The nanobody covered a mostly helical face of a stress-response A/B barrel domain-containing protein from Rhodobacterales. There, a patch of alanines and branched hydrophobic side chains lay among arginines and glutamates, with a beta strand alongside.

Target sequence: MLRHIVLISFKAEATAAQRDAWRVAVTDMCETSSEVLSFTLGDNIGRGPNHQDSALVADFRDVAAFRRYIASAAHLEYVENHARHVVETIAAIQHEH

Starting nanobody sequence: EVQLVESGGGVVQPGGSLRLSCAASGSTFGIIIRYWYRQAAGIERELIATILDDGEAYYVDSVKGRFTISRDNSENTMYLQMNSLRAEDTGLYYCAALQWGGGRLPAYWGQGTLVTVSS

Modelled complex:
Amino acid sequence: MLRHIVLISFKAEATAAQRDAWRVAVTDMCETSSEVLSFTLGDNIGRGPNHQDSALVADFRDVAAFRRYIASAAHLEYVENHARHVVETIAAIQHEH
Amino acid sequence: EVQLVESGGGVVQPGGSLRLSCAASGSTFGIIIRYWYRQAAGIERELIATILDDGEAYYVDSVKGRFTISRDNSENTMYLQMNSLRAEDTGLYYCAALQWGGGRLPAYWGQGTLVTVSS
Repeated sequence: MLRHIVLISFKAEATAAQRDAWRVAVTDMCETSSEVLSFTLGDNIGRGPNHQDSALVADFRDVAAFRRYIASAAHLEYVENHARHVVETIAAIQHEH
Repeated sequence: EVQLVESGGGVVQPGGSLRLSCAASGSTFGIIIRYWYRQAAGIERELIATILDDGEAYYVDSVKGRFTISRDNSENTMYLQMNSLRAEDTGLYYCAALQWGGGRLPAYWGQGTLVTVSS
């Protein structure tokens, strides 16, 4: 099983409404995808200077399942309609689980 | 930084073919996904084809079986082979790329190349 972990920081100009829409879009995308086995999405509650704004943890069967997910229309629509406008930086790691 | 330049657009009759090119230059390491979009006059851009860094390709239904996305071995140029063209395919065709690196996921866009399908 492949675990995909993403930390993001929002753009300074992203409004609260845009950030909320981003959370809904990620949740909807992950819930409706046949490739996402399970996921969690959460906002940072820490105060460290290196803490990012939100984290997604999503599990996939394997690398091929993940690649079908990122190539999907739903993922691309999420990127074009939400992530490109709201997300400033992304850090990501994948590991076997 | 990545620069994308499209070429190969032109005027063609219905049923004809065109091959578009998208040349990437600059710091192209870490490009993970490349796209073709098109935009007809008065409407929003639409995604038509996607290619991943291993050559796996995906298409929207309206072009499936008629268009083929590919890339050359240099991995700096991708192509869109468009066959059986229809009037509905008329529009400005853009390439785009998504790059991962340095804690960022920047997207890059070309300027577009015009495809006109008319009798």

Every structure and every verdict on binding came from computation rather than measurement. Residues are numbered sequentially along each chain, not by an antibody scheme. All substitutions were in the nanobody, and each candidate was built on and compared with the baseline, the best design up to that point.

Leu52Asp, in CDR2, was predicted to bind more weakly than the start. It exchanged a hydrophobic side chain for a charged one, but neither design could be placed reliably on the target, so no contact explained the drop.

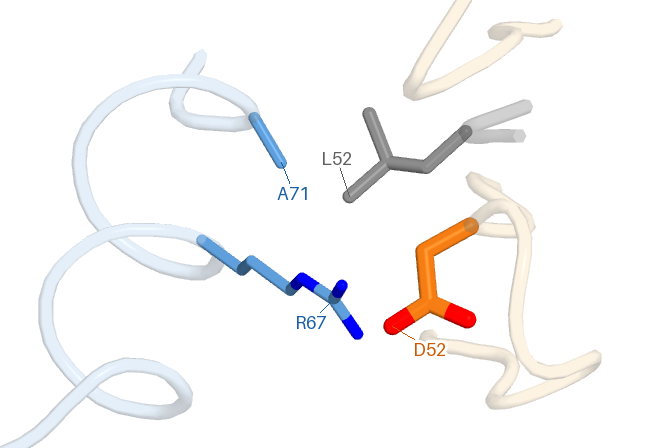
Leu52Asp near target Arg67 and Ala71, with the old side chain in gray, the new one in orange and target residues in blue. In every panel, a dashed line is a polar contact in that particular model; the description keeps to bonds found in a majority of the models.

Tyr58Ile, also in CDR2, made the modelled interaction far stronger and became the baseline. The nanobody now had a defined position, although Ile58 only grazed target Arg68. So light a contact hardly explained the gain, and removing tyrosine may have mattered more than adding isoleucine.

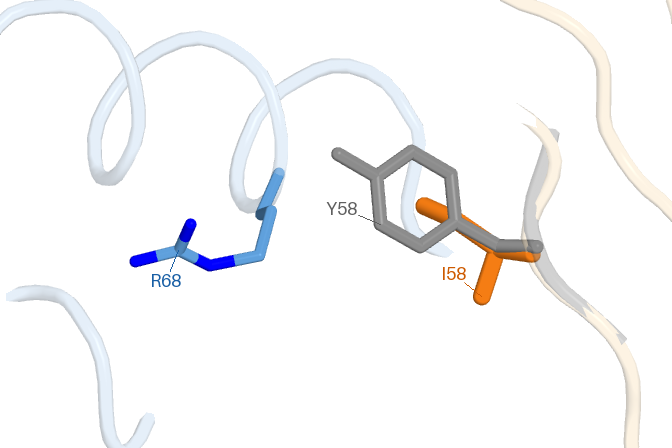
Tyr58Ile beside target Arg68, with the old binder laid onto the new pose.

With Tyr35Ala in CDR1, predicted binding became much weaker. The tyrosine had rested against target Ala71 and Leu76, whereas alanine made no lasting contact. Binder Leu98 picked up target Leu76, and binder Ala107 reached target Val79, but these apparently could not replace the ring.

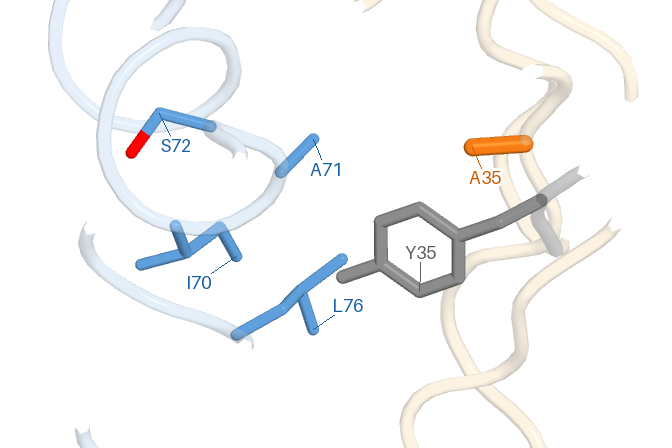
Tyr35Ala with target Ile70, Ala71, Ser72 and Leu76.

Ala107Pro, in CDR3, greatly weakened the modelled interaction. Alanine had lain against target Glu80, and the proline variant had no dependable placement. Proline restricts the backbone, which this version of the loop may have accommodated poorly.

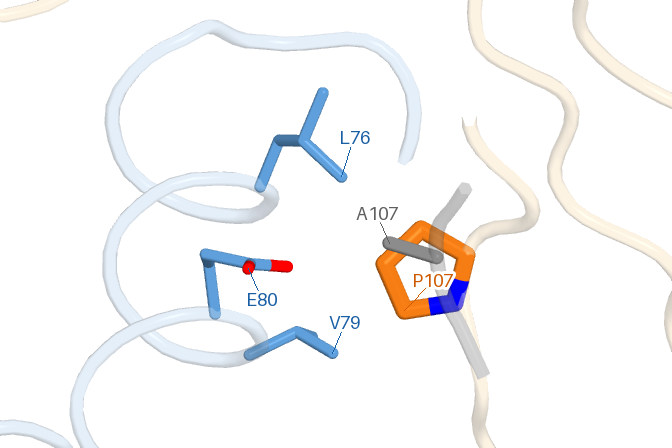
Ala107Pro with target Leu76, Val79 and Glu80.

Asp54Thr + Leu98Tyr was predicted to bind far more weakly. In the baseline, CDR2 Asp54 formed a salt bridge with target Arg67, and CDR3 Leu98 touched target Val79. The candidate's binding mode was uncertain, and the lost charge, the added bulk or both could have been responsible.

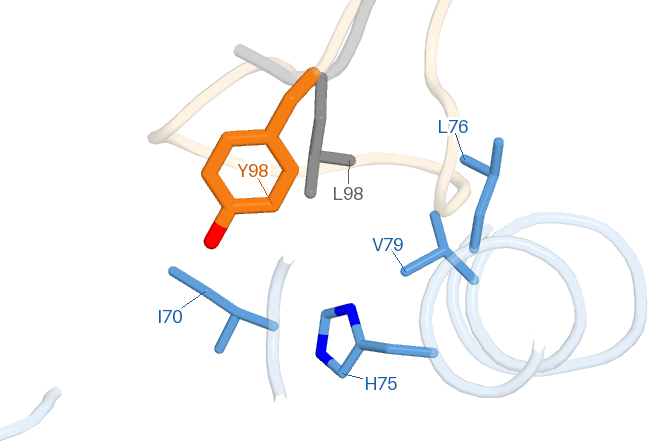
Leu98Tyr laid onto the earlier pose, among target Ile70, His75, Leu76 and Val79.

Tyr35Trp left the modelled interaction much weaker. The packing against target Ala71 and Leu76 gave way to an unsettled complex. Since alanine had also fared badly, the site seemed to suit a side chain of about tyrosine's size and shape.

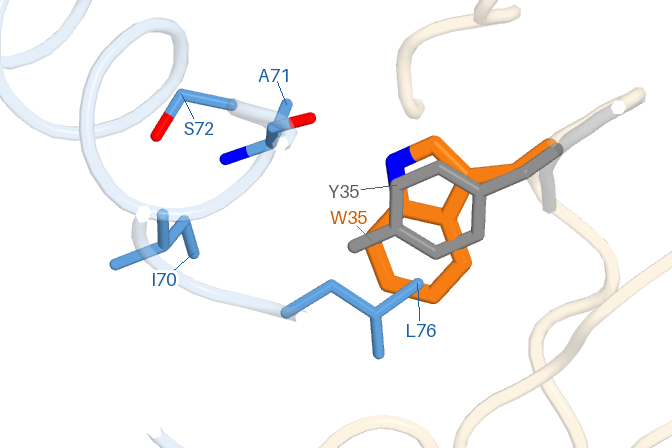
Tyr35Trp superposed on the earlier pose, with target Ile70, Ala71, Ser72 and Leu76.

For Arg104Trp in CDR3, the prediction was far weaker binding. Arginine had held target Glu88 through a salt bridge and a hydrogen bond to its backbone. Tryptophan could not supply the charge pairing, a plausible reason why no convincing complex formed.

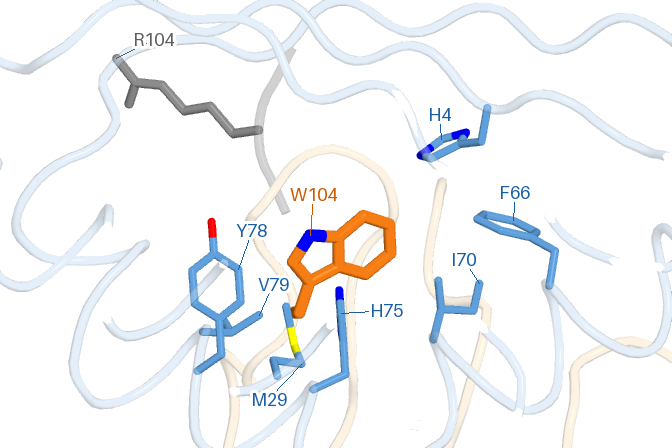
Arg104Trp laid onto the earlier pose, with target residues including Phe66, Ile70, His75 and Tyr78.

Gly101Leu + Ala107Pro, both in CDR3, was predicted to bind more tightly, and the pair was carried forward. Where Ala107 had met only target Glu80, proline nestled against Val79, Glu80 and Arg84. Binder Glu56 also gained a salt bridge with target Arg67. Position 101 made no persistent contact before or after, yet it alone distinguished this candidate from Ala107Pro. Replacing the flexible glycine may have favored a loop shape that could use the proline.

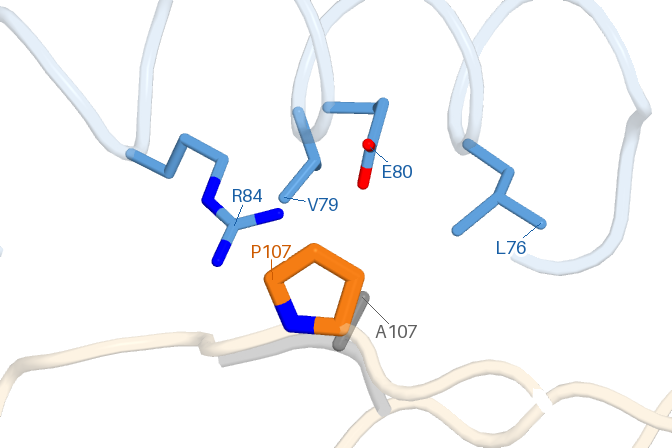
Ala107Pro with target Leu76, Val79, Glu80 and Arg84.

Thr50Trp, in CDR2, sharply weakened predicted binding. Threonine had sat against target Ala71, and with tryptophan the nanobody lost its defined position. There was probably too little room for an indole so close to the helix.

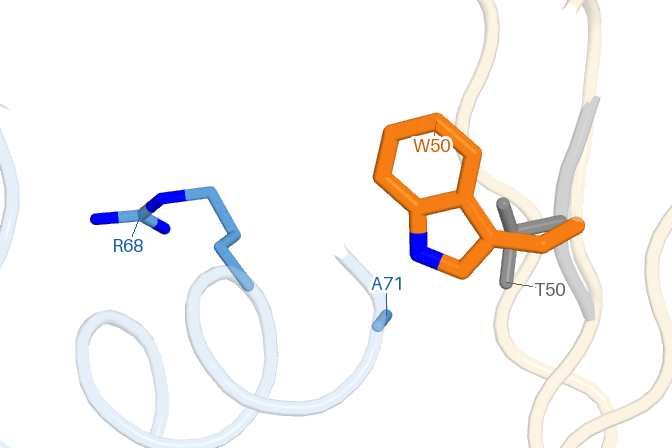
Thr50Trp overlaid on the earlier pose, near target Arg68 and Ala71.

The modelled interaction got far weaker with Thr50Leu + Pro107Asp. The candidate altered the residues facing target Ala71 and the target's Val79, Glu80 and Arg84, and it could not be placed with confidence. Leucine may have crowded the helix, or aspartate may have repelled target Glu80; the effects were not separated.

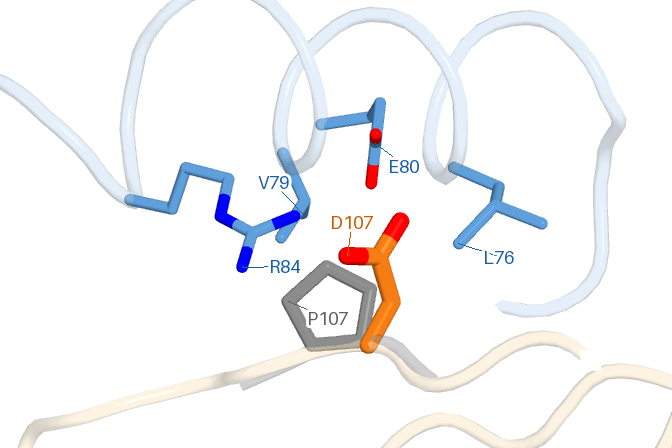
Pro107Asp laid onto the earlier pose, with target Leu76, Val79, Glu80 and Arg84.

Leu101Arg left predicted binding essentially unchanged, so the baseline kept leucine. Neither side chain engaged the target steadily, although binder Arg104 gained packing against target Glu88. Tolerance of such different residues fitted the idea that position 101 acted through the loop's backbone.

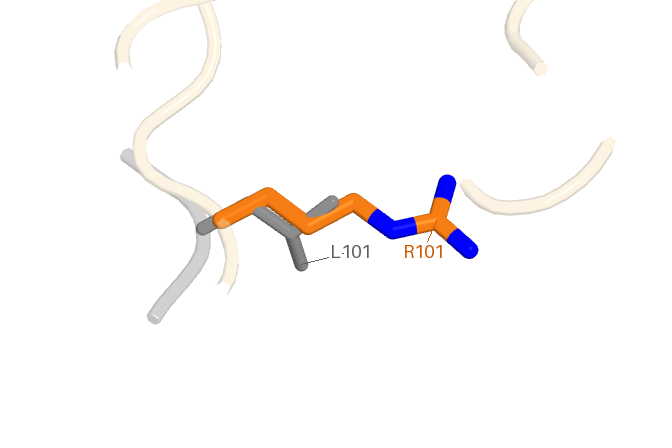
Leu101Arg, with no target residue near enough to be drawn.

Asp54Leu + Pro107Thr was expected to bind much more weakly. It removed both the acid that paired with target Arg67 and the ring that lay on target Val79, Glu80 and Arg84. No reliable arrangement remained, and neither substitution could be blamed alone.

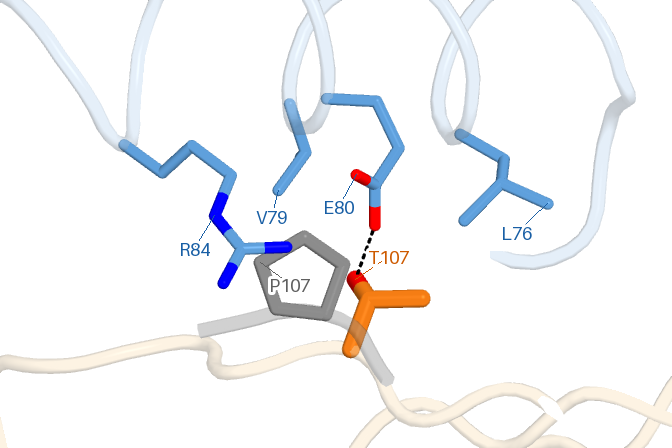
Pro107Thr with target Leu76, Val79, Glu80 and Arg84.

Asp54Trp made the modelled interaction far weaker. A bulky neutral ring replaced the salt-bridge partner of target Arg67, and the binding mode became uncertain. This single substitution supported a role for Asp54, though it changed size as well as charge.

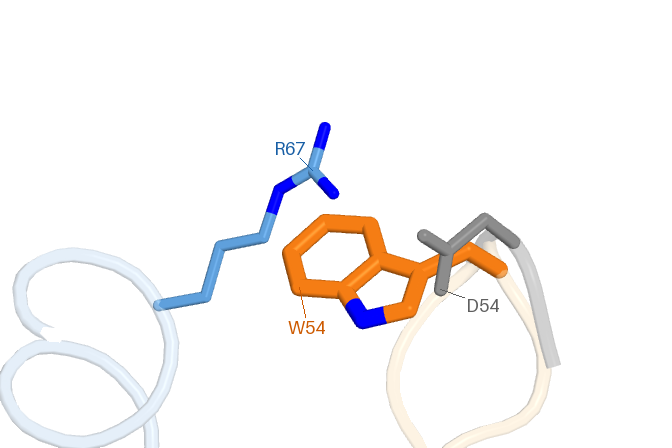
Asp54Trp beside target Arg67.

Predicted binding fell steeply with Ile58Thr + Leu98Thr. The nanobody shifted: position 58 let go of target Arg68, and position 98 moved from target Val79 to Ile70. Binder Ile33 gained target Arg67, and binder Leu105 settled on target Val79 and Ala83. However, binder Leu47 left target Ala73, and the salt bridges from binder Glu56 to target Arg67 and from binder Arg104 to target Glu88 disappeared. The smaller, more polar threonines together seemed unable to hold the earlier fit.

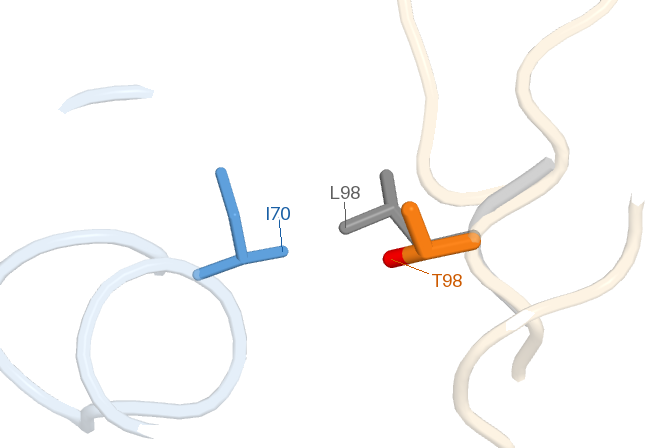
Leu98Thr near target Ile70, with the old binder laid onto the new pose.

Asp54Arg + Ile58Val was predicted to bind far more weakly. It put a positive charge where aspartate had paired with target Arg67 and shortened the side chain resting on target Arg68. Repulsion was a plausible cause of the poorly defined complex, but valine's share was unknown.

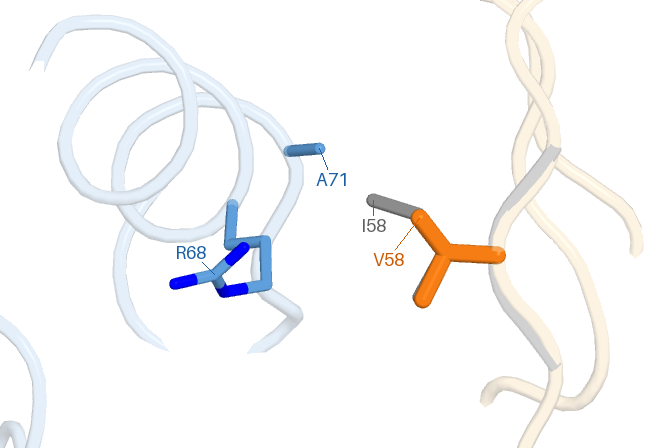
Ile58Val superposed on the earlier pose, with target Arg68 and Ala71.

With Leu105Phe in CDR3, the modelled interaction became much weaker. Leucine had brushed target His75, Val79 and Ile90, while phenylalanine leaned on Ile90 alone. The rigid ring may have fitted less well between helix and strand, but the contacts did not account for so large a loss.

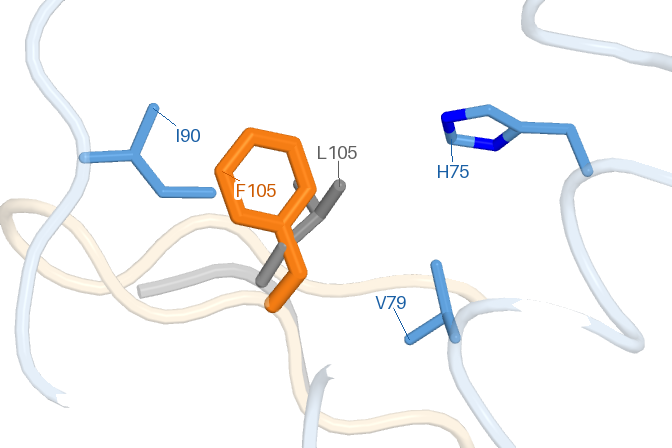
Leu105Phe with target His75, Val79 and Ile90.

Ile58Phe was predicted to bind more tightly and became the baseline. Isoleucine had reached only target Arg68, whereas the ring spread across Arg67, Arg68 and Ala71. Binder Thr50 gained a hydrogen bond to the backbone of target Ala71, and binder Leu98 added target Leu76. In exchange, binder Ile33 and Tyr35 lost touch with target Ala71, and binder Asp53 lost its salt bridge with target Arg67. A flat nonpolar ring probably suited the long arginine side chains and the neighboring alanine. The starting tyrosine may have been hindered by its hydroxyl, although it was present only with a different CDR3.

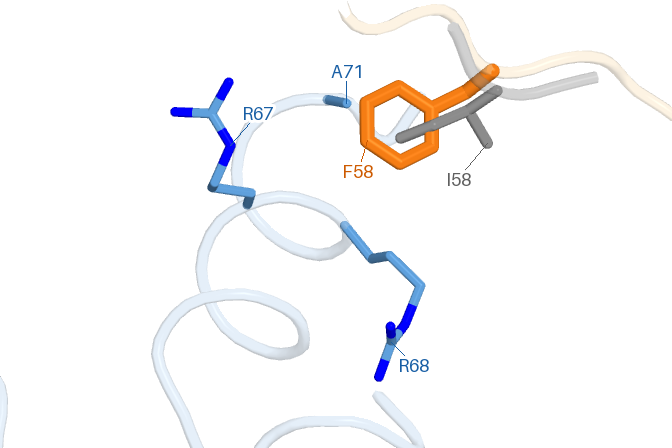
Ile58Phe with target Arg67, Arg68 and Ala71.

That candidate was the best overall, differing from the start by Tyr58Phe + Gly101Leu + Ala107Pro. It was predicted to bind far more tightly than the start, with moderate confidence in the modelled interface.

Final nanobody sequence: EVQLVESGGGVVQPGGSLRLSCAASGSTFGIIIRYWYRQAAGIERELIATILDDGEAFYVDSVKGRFTISRDNSENTMYLQMNSLRAEDTGLYYCAALQWLGGRLPPYWGQGTLVTVSS

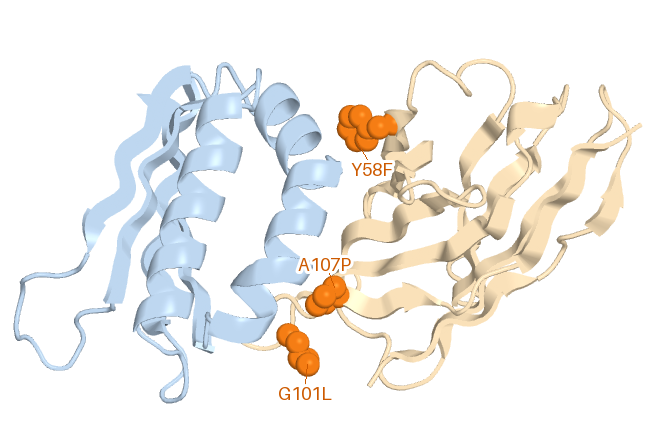
The whole final complex, with the target in pale blue, the binder in pale orange and side chains that differ from the start as orange spheres.

The predictions favored a binder with closely fitted hydrophobic side chains over the target's helices and complementary charges around them. Target Leu76 was covered by binder Tyr35, Leu98 and the framework residues Tyr37 and Trp109, the last also hydrogen bonding to target Glu80. In the binder's CDR2, the preferred residues were a nonpolar aromatic at 58, a small hydrogen-bonding threonine at 50 and an acid at 54, which joined Glu56 in pairing with target Arg67. Along the strand, binder Arg104 paired with target Glu88 despite the nearby positive charge of target Lys11, while binder Trp100 and the Gly103 backbone held target Ile90. Proline at binder position 107 was favored only with leucine or arginine in place of glycine at 101.

The binder changes to avoid, by these predictions, were extra aromatic bulk at 35, 50 or 105, trimming Tyr35 to alanine, and giving up the charged residues at 54 or 104. Replacements of Leu98 or Pro107 also fared poorly, though they were tried only alongside other substitutions.